# A nanobody at the sheet surface of a DUF2283 domain

The surface covered by this nanobody is a face of β-strands and adjoining loops on a DUF2283 domain-containing protein from a Verrucomicrobiota bacterium. Acidic side chains lie there among small polar and hydrophobic ones. All structures and outcomes described here are model predictions, and none has been checked by experiment.

Target sequence: MSSVKHMLFVRSSKPPIVEIDSESGGVYVRFSDKAVAKTIERQSDGPIITVDVDRQGEVVGIEGLCFTEFSLSQILRQASVRADRVDLSKARFRTAASAHAAAVA

Starting nanobody sequence: QVQLVESGGGLVQPGRSLRLSCAASGYIPSNASRAWYRQAPGKQRELVASIYRSGYTKYADSVKGRFTISRDNGKNTVYLQMNSLKPEDTAVYYCNVIYGDYWGQGTQVTVSS

Predicted structure:
Amino acid sequence: MSSVKHMLFVRSSKPPIVEIDSESGGVYVRFSDKAVAKTIERQSDGPIITVDVDRQGEVVGIEGLCFTEFSLSQILRQASVRADRVDLSKARFRTAASAHAAAVA
Amino acid sequence: QVQLVESGGGLVQPGRSLRLSCAASGYIPSNASRAWYRQAPGKQRELVASIYRSGYTKYADSVKGRFTISRDNGKNTVYLQMNSLKPEDTAVYYCNVIYGDYWGQGTQVTVSS
């Protein structure tokens, strides 16, 4: 018996950093600073989801595009990623470069 | 630490082409999401084109069909091919690592007869 989906796993227990870039419309959920060895595309209706994995196949981060709204639980579910050791309530949110950075100070 | 260097700007006549390059130094994944922005005098910086980890690309309406973003993973470089240039494309062009705070110094593109 095998799964219909190939689940990927976050090994680290560190809370993720969620990076939001409103100008490009992307979200990146970062679980680890390890080098990315492979990027895996997930088929989804609506959002575009990709998962970066390290050499051991463990999740480094998740890129999401075209969300109307999101939660970390939704992103993990759509990416088929398990992060059972991570306390998602401790995630830190950062806005990346934006239009306000281009405005007059 | 990542540094981005834009090149390939210049003065060209309307209807001509330019190819901008953005080389990255330091570590960044070969498929890192990248964007080109531009800023004309007196205007806010605007997104021109982006390329994402999935290979998905996005373009501003004003450049669709004329500009193409691409990347060369072996050189850690992203390109912006700009065809059928118009005076309205005159701006300083900047590249950026999406989801990062890494920006280049910019390269001037001037389209004038």

Numbering runs sequentially along each chain, without an antibody numbering scheme, and target residues are always identified as such. Each mutant is built on and compared with the template, the best design so far, which is initially the starting nanobody. Substitutions carry forward only when a mutant becomes the template.

## Tyrosines of CDR3 and CDR2

A binder with valine in place of Tyr99 is predicted to be a far weaker candidate than the template. This CDR3 tyrosine lies against target Glu19, Gly26, Val27, Tyr28 and Glu63, and hydrogen-bonds to the last of these. The mutant cannot be placed reliably on the target, plausibly because valine has neither the ring's broad surface nor its polar tip.

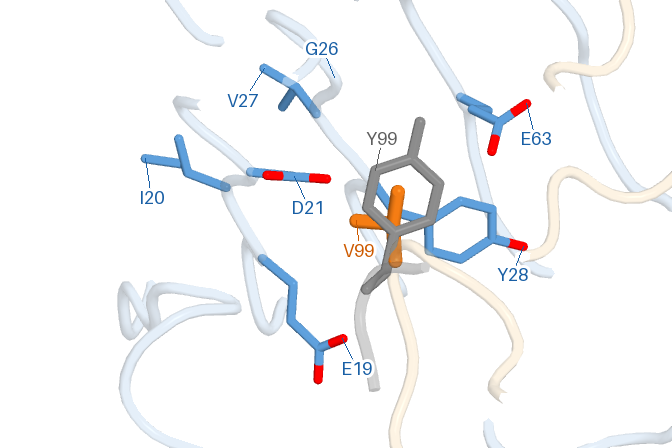
Valine in place of Tyr99 near target Glu19, Tyr28 and Glu63, with the old side chain gray, the new one orange and target residues blue. Here and below, any dashes link polar atoms that lie close in one sampled model; the text goes by what most predictions agree on, which may be fewer bonds.

For arginine in place of Tyr52, in CDR2, the computed verdict is strongly destabilizing for binding. The tyrosine rests against target Ser24, Glu63 and Leu65 and hydrogen-bonds to the backbone of that serine. With arginine, no dependable binding mode emerges. Despite the nearby acid, a flexible, charged chain seems a poor replacement for a ring beside leucine.

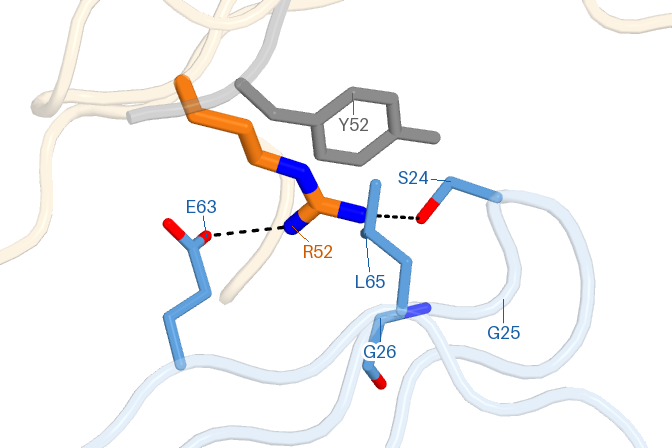
Arginine in place of Tyr52, with target Ser24, Glu63 and Leu65.

## CDR1 and the flanks of CDR3

Carrying tyrosine in place of Ser33 and methionine in place of Asn96, the modelled complex appears much less stable than the template's. Ser33, in CDR1, hydrogen-bonds to target Glu63, whereas Asn96, in CDR3, only grazes target Asp21. The mutant's position is uncertain. Added bulk may crowd the interface, but neither substitution can be blamed individually.

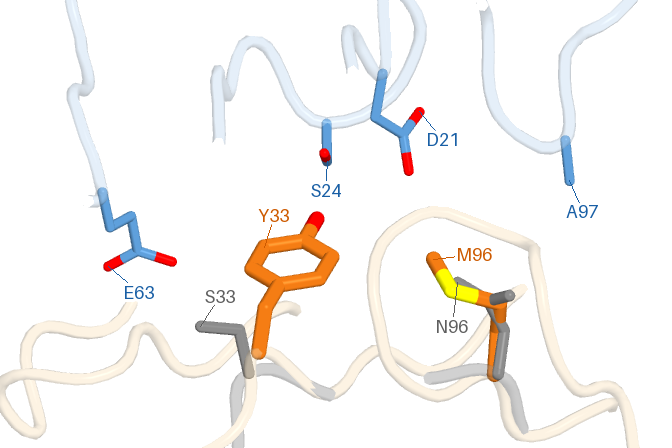
Tyrosine in place of Ser33 and methionine in place of Asn96, laid onto the template's pose near target Asp21 and Glu63.

The mutant with leucine in place of Asp101 is expected to keep roughly the template's affinity. This CDR3 aspartate has no lasting contact with the target, and leucine merely brushes target Ala99. A hydrophobic side chain probably gains little where so little of it is buried, and the template stays unchanged.

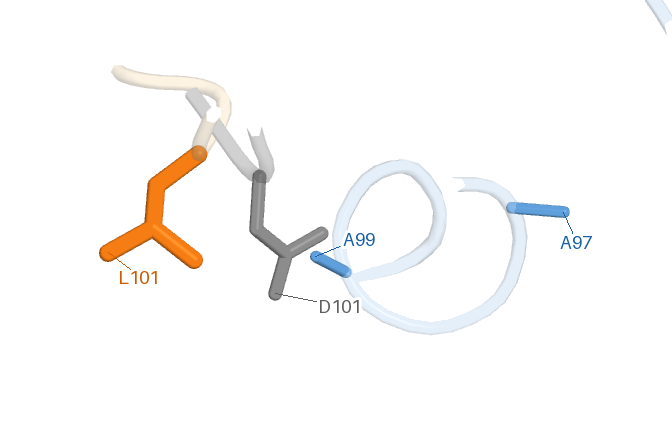
Leucine in place of Asp101, with target Ala97 and Ala99.

With arginine in place of Tyr27 and aspartate in place of Ser33, the nanobody is predicted to bind far worse. Tyr27, in CDR1, leans on target Ala35 and hydrogen-bonds to the backbone of target Val36. The mutant finds no convincing placement. Aspartate would put a negative charge where serine bonds to target Glu63, although losing the ring could also matter.

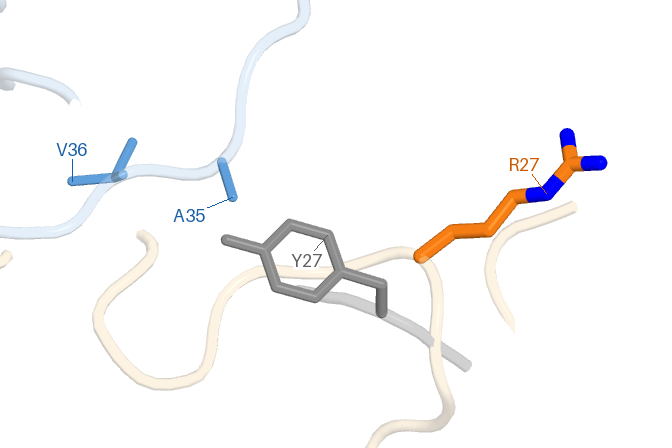
Arginine in place of Tyr27, laid onto the template's pose beside target Ala35 and Val36.

## CDR2 and its neighbours

Should phenylalanine be put in place of Ser54, predicted recognition of the target deteriorates sharply. This CDR2 serine lightly touches target Glu41, Ile48, Thr50 and Glu63. The mutant has no reliable orientation, which suggests that these light contacts leave too little room for a ring.

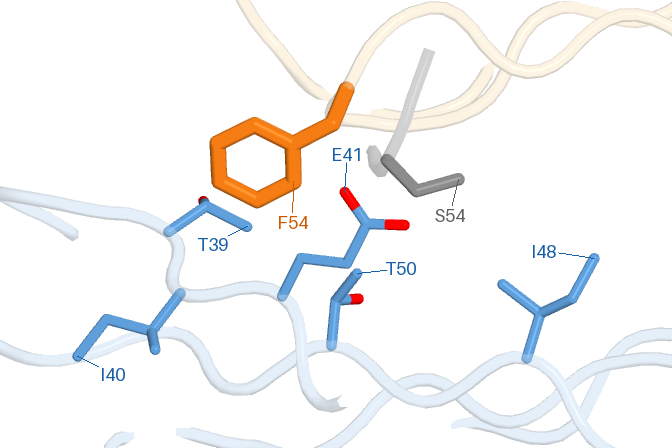
Phenylalanine in place of Ser54, laid onto the template's pose near target Glu41, Ile48 and Thr50.

A binder with phenylalanine in place of Tyr52 is a stronger predicted candidate and becomes the template. The ring still meets target Ser24, Glu63 and Leu65. The hydroxyl's bond to the serine backbone disappears, but the binder's Lys58 now bonds to that backbone. Set beside the arginine mutant, this suggests that the ring matters more than the hydroxyl.

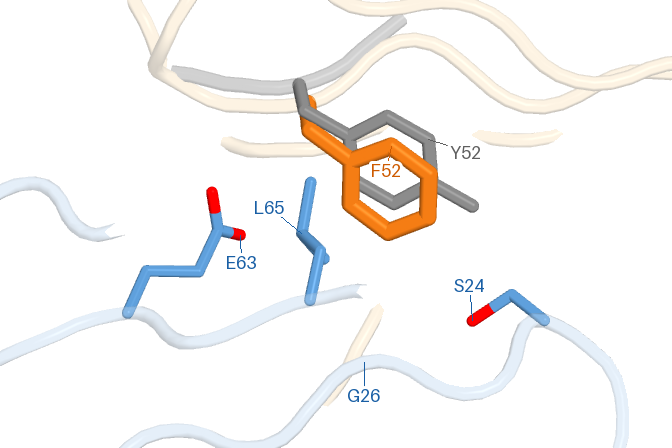
Phenylalanine in place of Tyr52, with target Ser24, Glu63 and Leu65.

Serine in place of Asn31, together with leucine in place of Ile98, is computed to be about neutral for binding. In CDR1, serine preserves the asparagine's hydrogen bond to target Thr39. In CDR3, isoleucine's packing against target Asp21 gives way to glancing contact with it and target Ser24. The binder's Arg53 shifts its packing from target Asp52 to Thr50 and gains a salt bridge to target Glu63, while framework Tyr37 leaves target Glu23. Gains and losses may cancel, and neither substitution is kept.

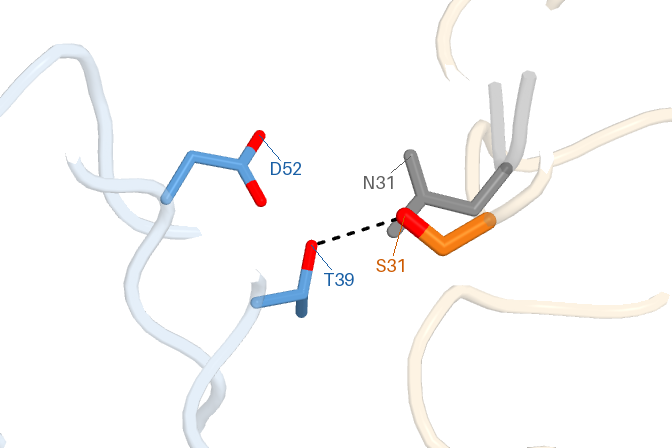
Serine in place of Asn31, with target Thr39 and Asp52.

Carrying arginine in place of Ser50, the complex appears far less stable in the model. This CDR2 serine only skims target Ser24, and the mutant has no trustworthy binding mode. The long side chain may simply not fit, whatever attraction the acidic surface offers.

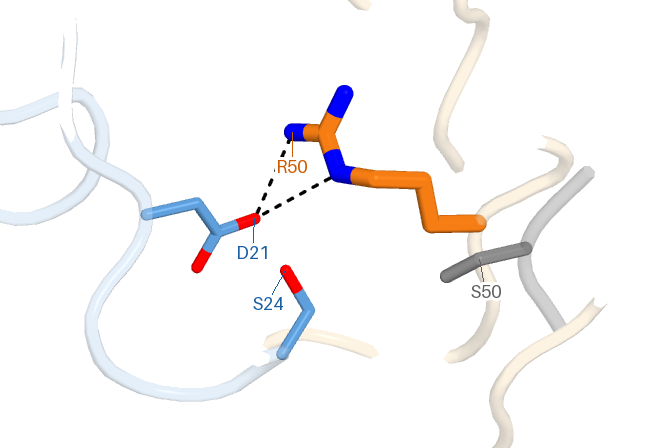
Arginine in place of Ser50, with target Asp21 and Ser24.

The mutant with serine in place of Asn31 alone is expected to lose much of its affinity. The template's asparagine bonds to target Thr39, but this mutant cannot be positioned with any assurance. Serine kept that bond when accompanied by Leu98, and the contacts do not explain the difference.

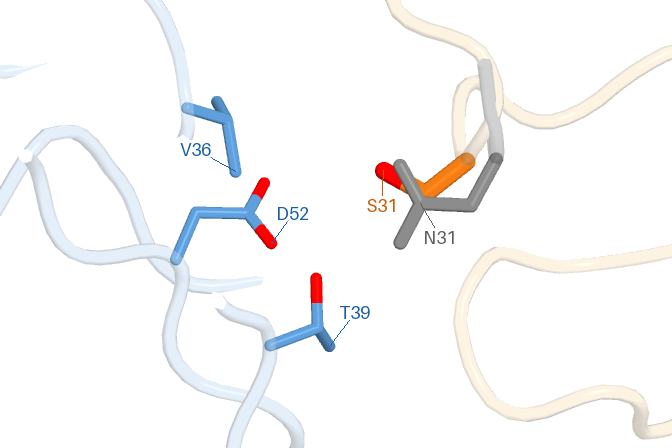
Serine in place of Asn31, laid onto the template's pose near target Val36, Thr39 and Asp52.

With phenylalanine in place of Ser54, now on the Phe52 template, the nanobody is predicted to bind far worse. The serine's faint contacts here extend to target Leu65, and the mutant again lacks a credible placement. The repetition supports the inference that space is limited.

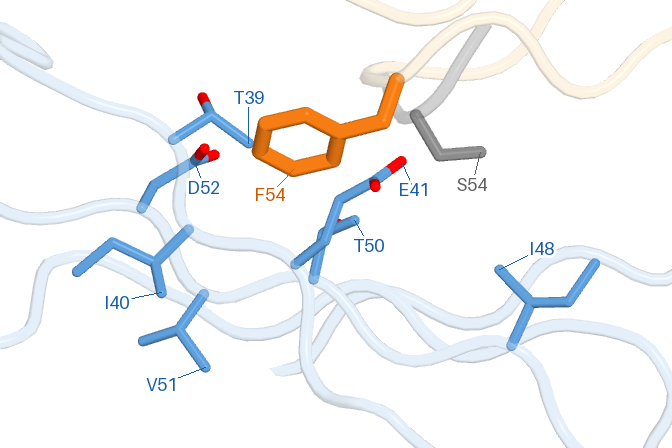
Phenylalanine in place of Ser54, laid onto the template's pose near target Thr39, Glu41, Ile48 and Thr50.

## Around target Glu63

Should histidine be put in place of Tyr99, modelled recognition deteriorates greatly. Histidine keeps the hydrogen bond to target Glu63 and still lies against target Glu19, Gly26, Val27 and Tyr28. However, it loses the packing against target Asp21 and Glu63 that tyrosine has in this template. The binder's Leu47 also leaves target Glu23, and new contacts from Asp101 and Trp103 to target Ala97 and Ala101, respectively, do not compensate. The hydrogen bond is apparently insufficient without the larger ring.

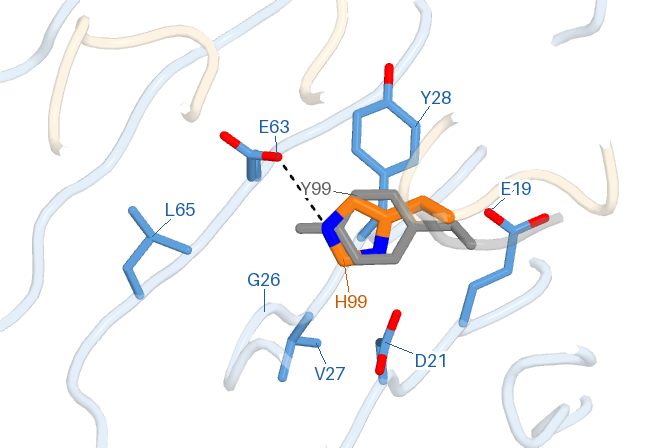
Histidine in place of Tyr99, with target Glu19, Asp21, Tyr28 and Glu63.

A binder with threonine in place of Tyr99 is a much weaker candidate by prediction. No firm binding mode replaces the tyrosine's extensive contacts. Threonine has a hydroxyl, but is probably too short to cover the strands or reach target Glu63.

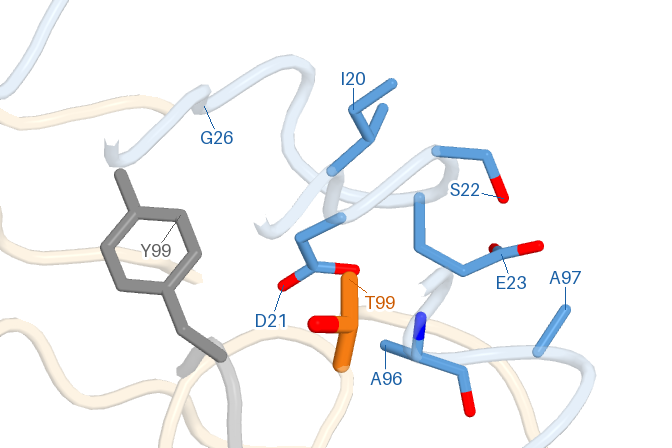
Threonine in place of Tyr99, laid onto the template's pose, with target Asp21, Glu23 and Gly26.

For leucine in place of Ser33, the predicted effect on binding is severely destabilizing. Leucine cannot reproduce the hydrogen bond to target Glu63, and the mutant's placement is unresolved. A small hydrogen-bond donor seems to suit this site, consistent with the paired mutants that carried tyrosine or aspartate here.

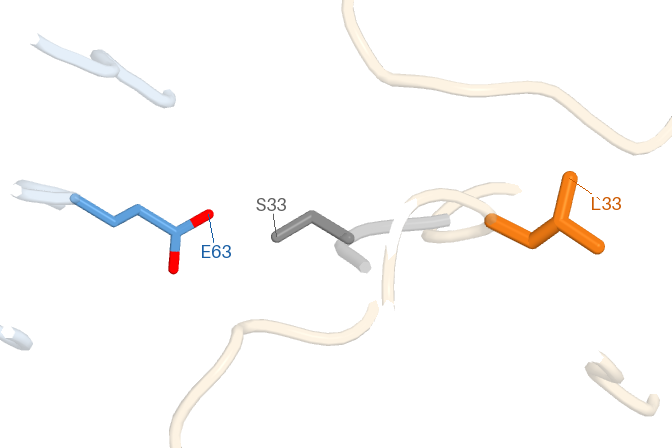
Leucine in place of Ser33, laid onto the template's pose beside target Glu63.

Carrying tyrosine in place of Phe52 and asparagine in place of Arg53, the modelled complex appears more stable, and this mutant becomes the template. Tyrosine keeps the ring's contacts and adds a hydrogen bond to target Ser24. Arg53, in CDR2, lay against target Tyr28, Asp52 and Glu63 and formed a salt bridge with the aspartate. Asparagine instead hydrogen-bonds to target Thr50 and Asp52, nestles against target Thr50 and Glu63, and retains the backbone bond to the glutamate.

CDR1 also rearranges. Asn31 trades its bond to target Thr39 for one to target Glu63 and settles against target Tyr28, while Tyr27 gains a bond to the backbone of target Lys34. Pro29 and Tyr56 lose contact with target Val36 and Cys66, respectively. The compact amide may allow a better fit, though this comparison alone cannot separate the two substitutions.

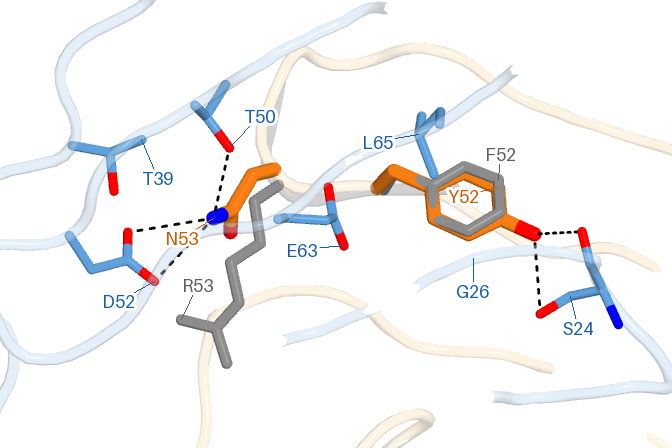
Asparagine in place of Arg53 and tyrosine in place of Phe52, with target Ser24, Thr50, Asp52, Glu63 and Leu65.

## Positions across the three loops

The mutant with aspartate in place of Pro29 is expected to lose affinity. This CDR1 proline only brushes target Arg30, and aspartate finds no steady partner. Tyr99 gains contact with target Asp21, but hydrogen bonds are lost from Tyr27 to target Lys34, from Asn31 to target Glu63 and from the Gly100 backbone to target Glu19. Proline may help by holding the loop's shape.

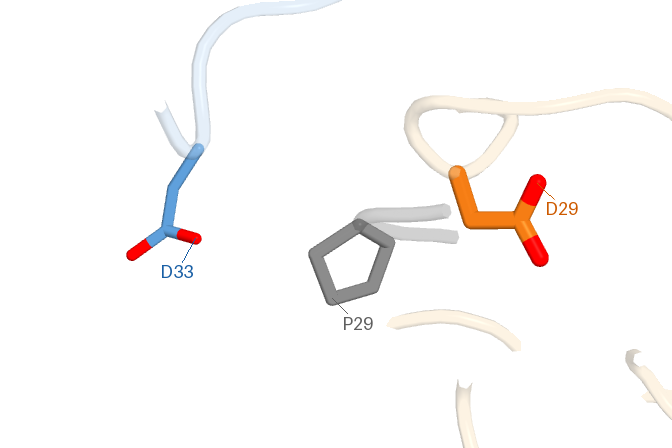
Aspartate in place of Pro29, with target Asp33.

With leucine in place of Ile98, the nanobody is predicted to bind far worse. Isoleucine rests against target Asp21, whereas leucine makes no persistent contact. The bonds from Tyr27 to target Lys34 and from Asn31 to target Glu63 vanish, as does Tyr37's contact with target Glu23. Isoleucine's branching close to the backbone may help seat the binder, although the earlier neutral pairing with Ser31 shows that the cost depends on context.

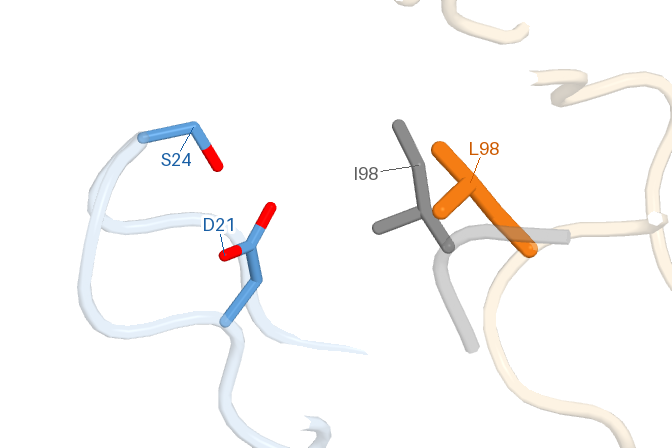
Leucine in place of Ile98, with target Asp21 and Ser24.

Should phenylalanine be put in place of Tyr52 and leucine in place of Ile98, predicted recognition deteriorates. Phenylalanine keeps the ring's packing without the bond to target Ser24, and leucine only grazes target Asp21 and Ser24. The same Tyr27, Asn31 and Tyr37 contacts disappear. The decline is milder than with leucine alone, so phenylalanine may soften the loss.

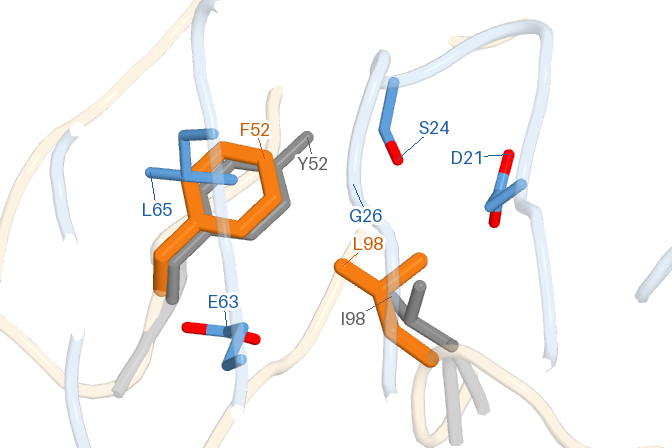
Phenylalanine in place of Tyr52 and leucine in place of Ile98, with target Asp21, Ser24, Glu63 and Leu65.

A binder with aspartate in place of Ser50 and leucine in place of Tyr99 is predicted to be a far weaker candidate. Ser50 has no stable target contact in this template, while Tyr99 still spans the strands and bonds to target Glu63. The mutant cannot be docked convincingly. Losing tyrosine could suffice, given its other replacements, but added negative charge near an acidic surface may contribute.

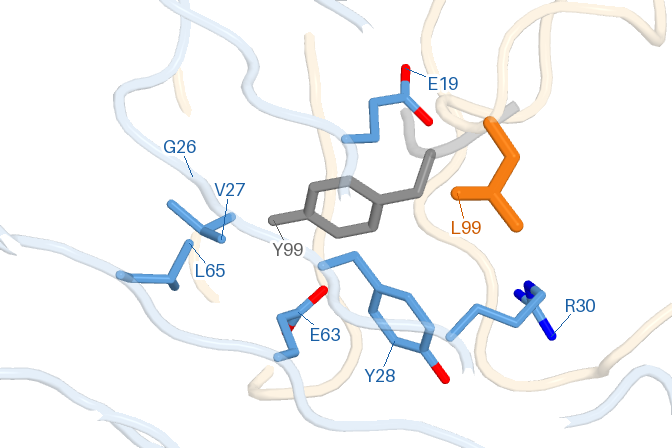
Leucine in place of Tyr99, with target Glu19, Tyr28 and Glu63.

## The resulting interface

The best design overall is the template carrying Tyr52 and Asn53.

Final nanobody sequence: QVQLVESGGGLVQPGRSLRLSCAASGYIPSNASRAWYRQAPGKQRELVASIYNSGYTKYADSVKGRFTISRDNGKNTVYLQMNSLKPEDTAVYYCNVIYGDYWGQGTQVTVSS

Because position 52 has returned to tyrosine, the only difference from the start is asparagine in place of Arg53. That comparison isolates the substitution, and predicted binding is far better, although the modelled interface is only moderately certain. Besides forming its own hydrogen bonds, asparagine removes a positive charge that initially lay close to target Arg30, which may help.

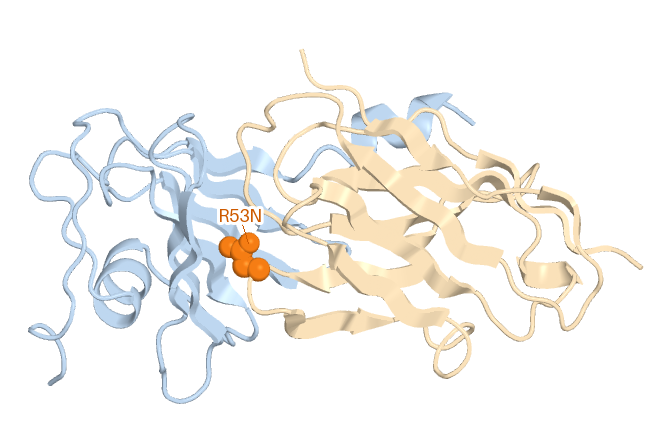
The whole final complex, with the target pale blue, the binder pale orange and the side chain that differs from the start as orange spheres.

The predictions favor a binder organized around target Glu63, with hydrogen bonds from Asn31, Ser33, Tyr99 and the backbone of residue 53. They favor a full tyrosine across the strands at 99, an aromatic ring beside target Leu65 at 52, and a compact, neutral amide facing target Thr50 and Asp52 at 53. Isoleucine at 98 and proline at 29 appear to support this arrangement, and small serines are best retained at 33, 50 and 54. Tyr27, Tyr37 and Tyr56 add contacts whose individual worth is untested, while position 101 appears tolerant of leucine.

The predictions disfavor smaller side chains at 99, bulk at 33, 50 or 54, and serine as a lone substitution at 31. They also disfavor adding arginine at 50 or 52 merely because the surface is acidic, since shape and well-placed hydrogen bonds appear to matter more here than opposite charge.